# Fitting an antibody to a charged helical surface

A helical surface that mixes charged and oily side chains poses a chemical problem: a binder must cover the oily patches without stranding charges away from water. Here that surface belongs to a YCII-related domain-containing protein from Bacillota, and the binder is an antibody Fv.

Target: MILYAAILKTIDPKKDAEILDVHKAYLQKYIDEGKIFAKGPFTDHSGGLVIYKVDSYEEAKKLAENDPAVLEKSRTLTLKEWRSNIE

Starting design: VH: EVQLVQSGAEVKKPGSSVKVSCKASGGTPILSTFSWVRQAPGQGLEWMGGIDLVIDTANYAQKFQGRVTITADESTSTAYMELSSLRSEDTAVYYCARLTGTYGKNGKKVPSWGQGTLVTVSS VL: NFMLTQPHSVSESPGKTVTISCTRSSGSTGRFVAYWYQQRPGSAPTTVIYRNNERPSGVPDRFSGSIDSSSNSASLTISGLKTEDEADYYCQSRDSSLSRYVFGGGTKLTVL

All structures and binding effects here are computed, not measured. Numbering is sequential along each chain; binder residues are marked heavy or light. Each round mutates the template, the best design so far, and only improvements carry forward.

## Light R31→Y

Problem: Predict the consequence of light R31→Y for target engagement.

Solution: Probably weaker engagement. This CDR-L1 arginine only grazes target I31 and D32, yet the tyrosine variant cannot be placed reliably. The bulky ring may fit this edge poorly.

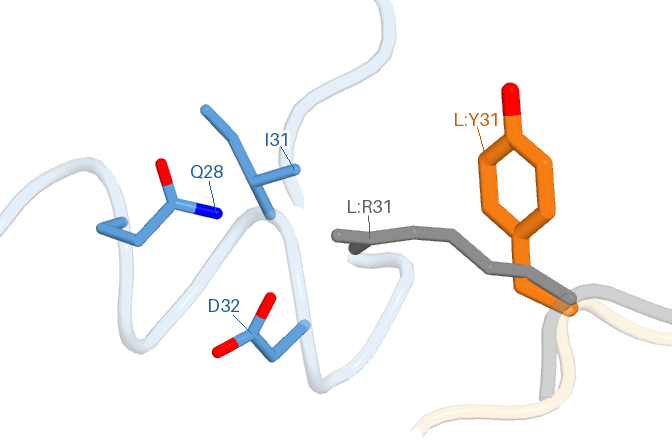
Light R31→Y is overlaid on the earlier pose near target Q28, I31 and D32, with the old side chain gray, the new orange and the target blue. These views use one predicted model apiece and draw its polar contacts as dashes; a bond that most other predictions lack is treated as absent in the text.

## Heavy D52→S

Problem: What does heavy D52→S do to predicted binding?

Solution: It weakens it. The CDR-H2 aspartate forms a salt bridge with target K29 and a hydrogen bond to Y30, despite the like charge of nearby E33. Serine gives no dependable pose, plausibly because it is shorter and uncharged.

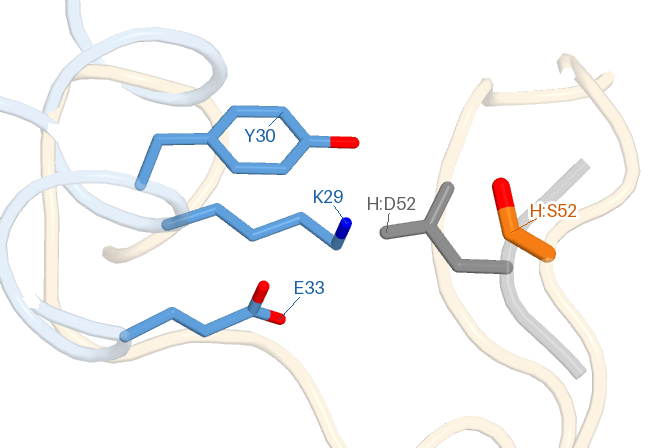
Heavy D52→S is overlaid on the earlier pose near target K29, Y30 and E33.

## Light R94→F

Problem: Give a verdict on light R94→F: tighter, looser, or same predicted binding?

Solution: Tighter, and it joins the template. Both residues rest against target E33 from CDR-L3. Arginine makes no salt bridge there, so a rigid ring may simply cover the glutamate's carbon stem better.

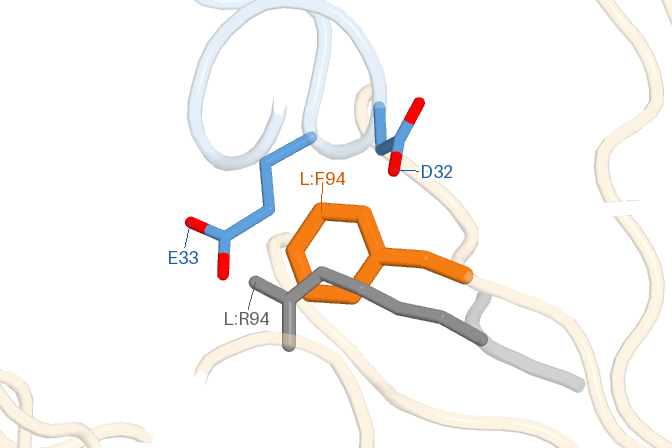
Light R94→F appears beside target D32 and E33.

## Heavy V110→T

Problem: Predict how heavy V110→T affects engagement.

Solution: Probably no change, so the template stands. Neither of these similarly shaped residues keeps contact with the target from this CDR-H3 position.

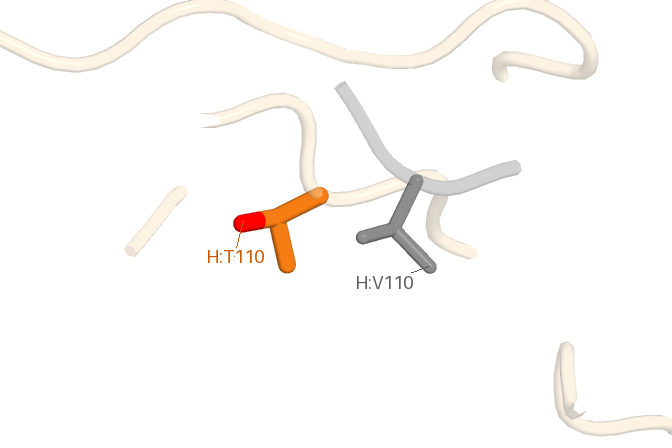
Heavy V110→T has no target residue close enough to draw.

## Heavy I55→K

Problem: What does heavy I55→K do to modelled binding?

Solution: It weakens it greatly. Isoleucine in CDR-H2 nestles against target E59 and L63; lysine leaves the pose uncertain. Its charge likely suits this packing site poorly.

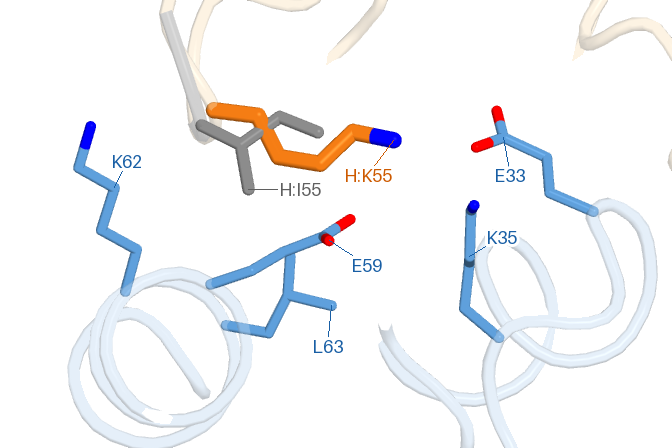
Heavy I55→K appears with target K35, E59, K62 and L63.

## Heavy D52→G

Problem: Judge heavy D52→G: tighter, looser, or same predicted binding?

Solution: Far looser, with no trustworthy pose. Glycine has no side chain to offer target K29 or Y30, and may also slacken the loop.

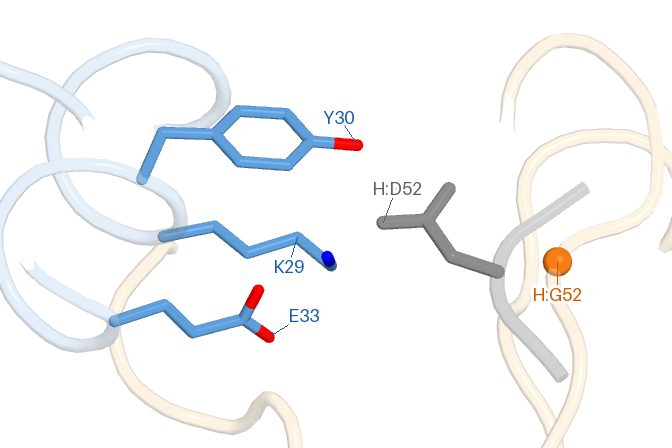
Heavy D52→G is overlaid on the earlier pose beside target K29, Y30 and E33.

## Heavy T33→Y/V54→L/K109→D

Problem: Predict the consequence of heavy T33→Y/V54→L/K109→D for engagement.

Solution: Probably weaker engagement. In CDR-H1, heavy Y33 trades a hydrogen bond to target K29 for packing. In CDR-H2, heavy L54 keeps target N66 but shifts from L63 to Y30. In CDR-H3, heavy D109 loses lysine's contact with target K29. No single mutation can be blamed.

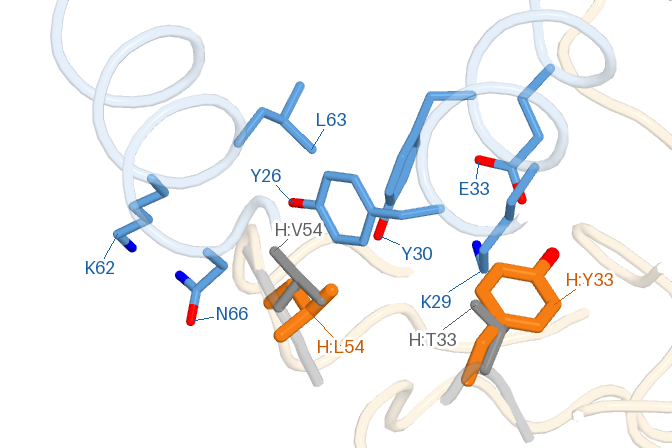
Heavy T33→Y/V54→L appears with target K29, Y30, L63 and N66.

## Heavy I55→G

Problem: What does heavy I55→G do to computed binding?

Solution: It weakens it sharply. Packing against target E59 and L63 gives way to a faint brush with K62, suggesting that this position needs bulk.

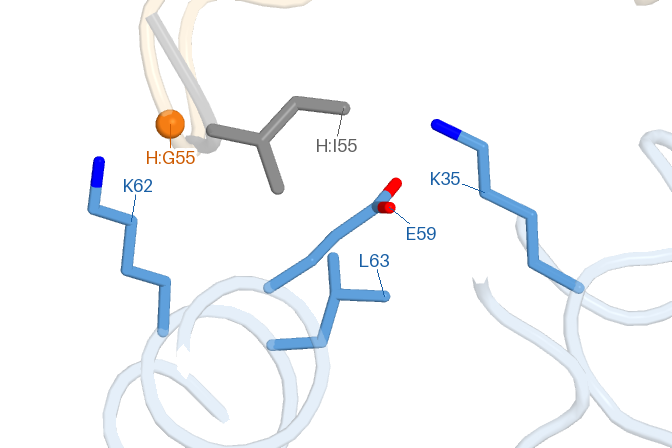
Heavy I55→G is shown near target E59, K62 and L63.

## Heavy Y103→L

Problem: Give a verdict on heavy Y103→L: tighter, looser, or same predicted binding?

Solution: About the same, so tyrosine stays. From CDR-H3 it hydrogen-bonds to the target A25 backbone and lies against A25, Y26 and K29. Leucine meets target V22 and A25, and this nonpolar contact apparently compensates.

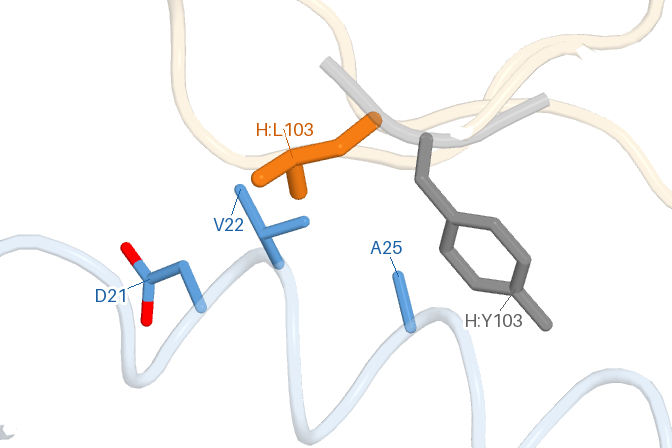
Heavy Y103→L appears near target D21, V22 and A25, with the old binder overlaid on the new pose.

## Heavy I55→R

Problem: Predict how heavy I55→R affects engagement.

Solution: Probably much weaker engagement, and no convincing pose emerges. Like lysine, arginine is long and charged, seemingly a poor substitute for compact hydrocarbon against target E59 and L63.

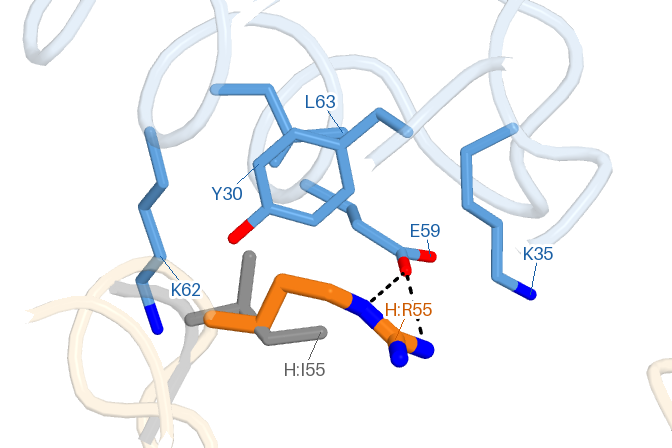
Heavy I55→R appears among target Y30, E59, K62 and L63.

## Heavy D52→I/heavy Y103→W/light Y101→Q

Problem: What does heavy D52→I/heavy Y103→W/light Y101→Q do to predicted binding?

Solution: It weakens it greatly, leaving the pose unresolved. The replaced residues bond, respectively, to target K29 and Y30, the A25 backbone, and E33. Losing the aspartate is a likely contributor, given earlier rounds, but is not isolated here.

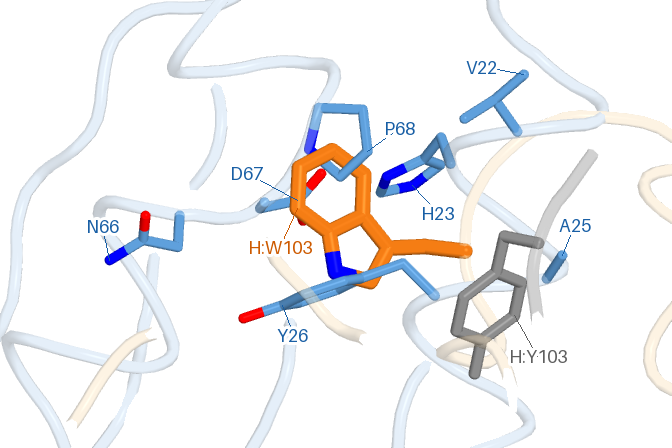
Heavy Y103→W is overlaid on the earlier pose near target V22, A25, Y26 and P68.

## Heavy I55→E

Problem: Judge heavy I55→E: tighter, looser, or same modelled binding?

Solution: Far looser, without a reliable placement. Glutamate may repel target E59, but positive residues fail too, so lost hydrophobic packing against target L63 is the likelier shared cause.

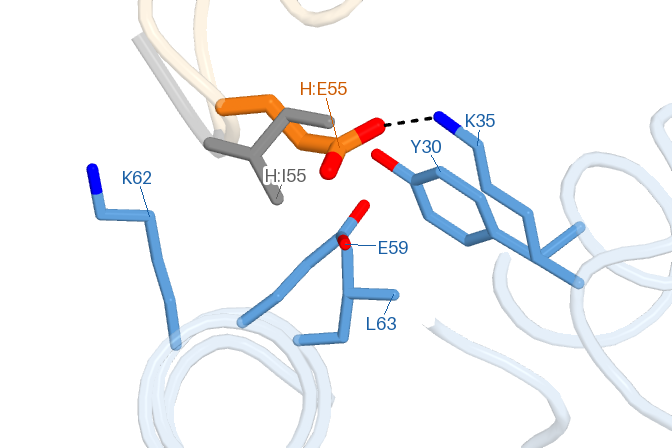
Heavy I55→E is drawn with target K35, E59, K62 and L63.

## Heavy Y103→V

Problem: Predict the consequence of heavy Y103→V for engagement.

Solution: Probably no change, and the template stands. Valine, like leucine, gives up the backbone hydrogen bond and settles against target V22 and A25. A modest hydrophobe seems sufficient.

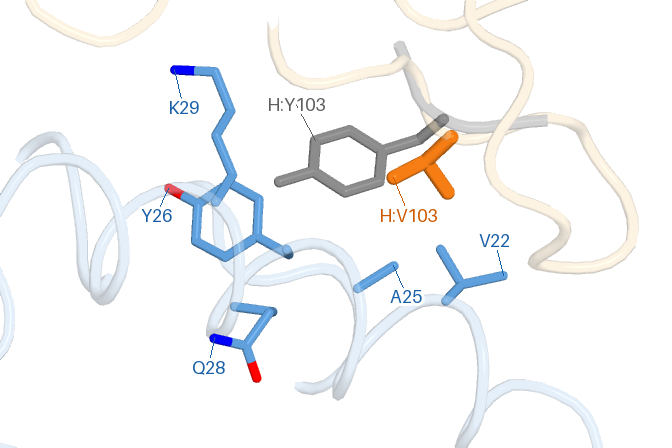
Heavy Y103→V appears near target V22, A25, Y26 and K29.

## Heavy I30→R/heavy G101→L/light Y101→W

Problem: What does heavy I30→R/heavy G101→L/light Y101→W do to predicted binding?

Solution: Nothing notable, so the set is dropped. Heavy R30 in CDR-H1 hydrogen-bonds to target N66, where isoleucine has no lasting contact. Heavy L101 in CDR-H3 loses glycine's slight touch on target K29. Light W101 in CDR-L3 merely skims target E33, forfeiting tyrosine's hydrogen bond. Gains and losses may cancel.

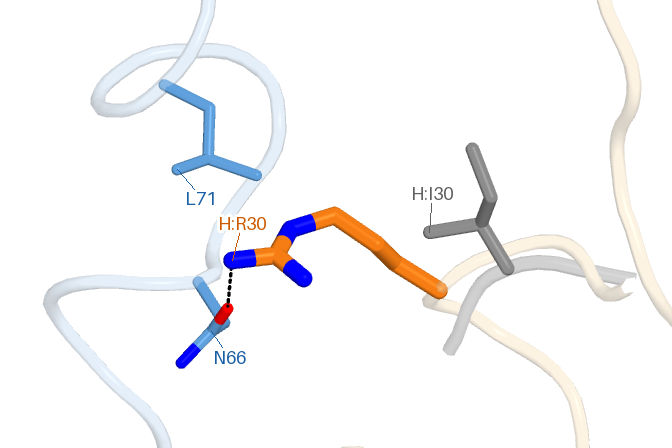
Heavy I30→R appears beside target N66 and L71.

## Heavy G101→L

Problem: Give a verdict on heavy G101→L: tighter, looser, or same predicted binding?

Solution: Tighter, and it enters the template. Contacts do not explain this: glycine grazes target K29, while leucine touches no target residue consistently. It may restrain the loop. The previous round's other two mutations, taken together, seem to offset this benefit.

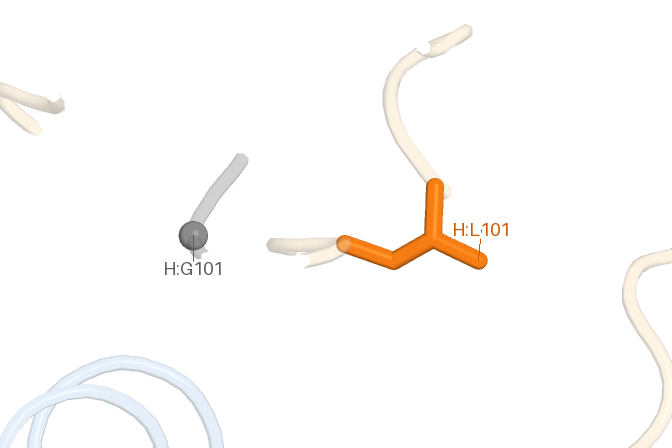
Heavy G101→L is shown with the old binder overlaid on the new pose and no target residue within drawing range.

## Light R31→Q

Problem: Predict how light R31→Q affects engagement.

Solution: Probably no change, so arginine stays. Glutamine still brushes target I31 but not D32. Charge appears dispensable here, pointing to shape as tyrosine's earlier difficulty.

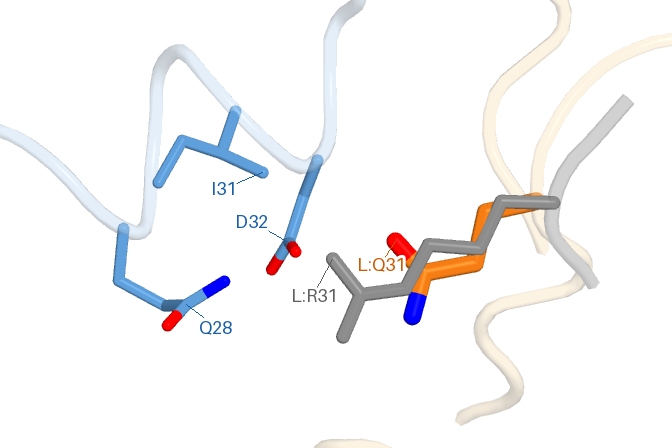
Light R31→Q appears near target Q28, I31 and D32.

## Light R51→L

Problem: What does light R51→L do to computed binding?

Solution: It weakens it. This CDR-L2 position keeps its contact with target Q28 but loses a salt bridge to D32. New packing between heavy L101 and target A25 apparently cannot repay that loss.

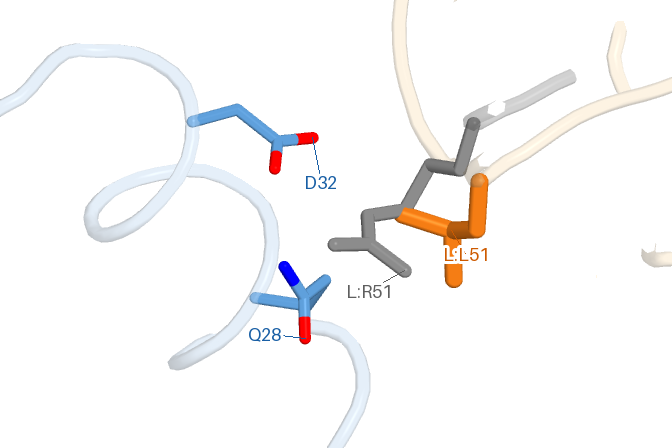
Light R51→L is shown beside target Q28 and D32.

## Heavy P29→F/I55→L/K109→L

Problem: Judge heavy P29→F/I55→L/K109→L: tighter, looser, or same predicted binding?

Solution: Far tighter, and all three are kept. In this template heavy I55 meets only target L63; leucine adds E59 and a backbone hydrogen bond with K62. Heavy L109 lies against target K29, which heavy K109 no longer reaches, perhaps because like charges repel. Heavy position 29 in CDR-H1 has no stable target contact before or after.

Elsewhere, heavy L31 gains target N66 and L71, heavy L101 gains target V22, and heavy Y103 leaves target A25. The credit belongs to the set, since no variant separates its members.

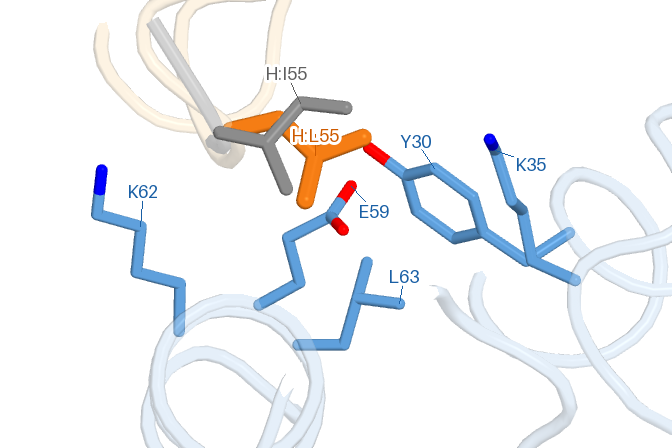
Heavy I55→L appears with target E59, K62 and L63.

## The final design

The last variant ranks best overall, with predicted binding far stronger than at the start. It carries light R94→F and heavy P29→F/I55→L/G101→L/K109→L.

Final design: VH: EVQLVQSGAEVKKPGSSVKVSCKASGGTFILSTFSWVRQAPGQGLEWMGGIDLVLDTANYAQKFQGRVTITADESTSTAYMELSSLRSEDTAVYYCARLTLTYGKNGKLVPSWGQGTLVTVSS VL: NFMLTQPHSVSESPGKTVTISCTRSSGSTGRFVAYWYQQRPGSAPTTVIYRNNERPSGVPDRFSGSIDSSSNSASLTISGLKTEDEADYYCQSFDSSLSRYVFGGGTKLTVL

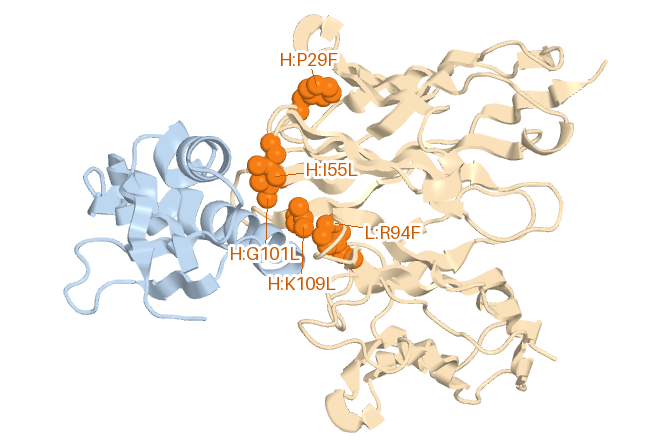
The whole complex shows the target pale blue, the binder pale orange and the mutated side chains as orange spheres.

## What this target wants

The predictions favor two charged anchors. Heavy D52 pairs with target K29 and hydrogen-bonds to Y30, with heavy T33 also bonding to that lysine, while light R51 pairs with target D32.

Around these, they favor nonpolar side chains. Heavy V54 and L55 cover target L63, heavy L31 reaches target N66 and L71, and heavy L101 covers target V22, A25 and Y26. Heavy L109 and light F94 rest against target K29 and E33, so a charged target residue need not have only charged neighbours. Heavy Y103 ends up against target I19, V22, P68 and E72, though smaller hydrophobes serve about equally in an earlier template.

The predictions argue against charge or glycine at heavy 55, tyrosine at light 31, and removing either salt bridge.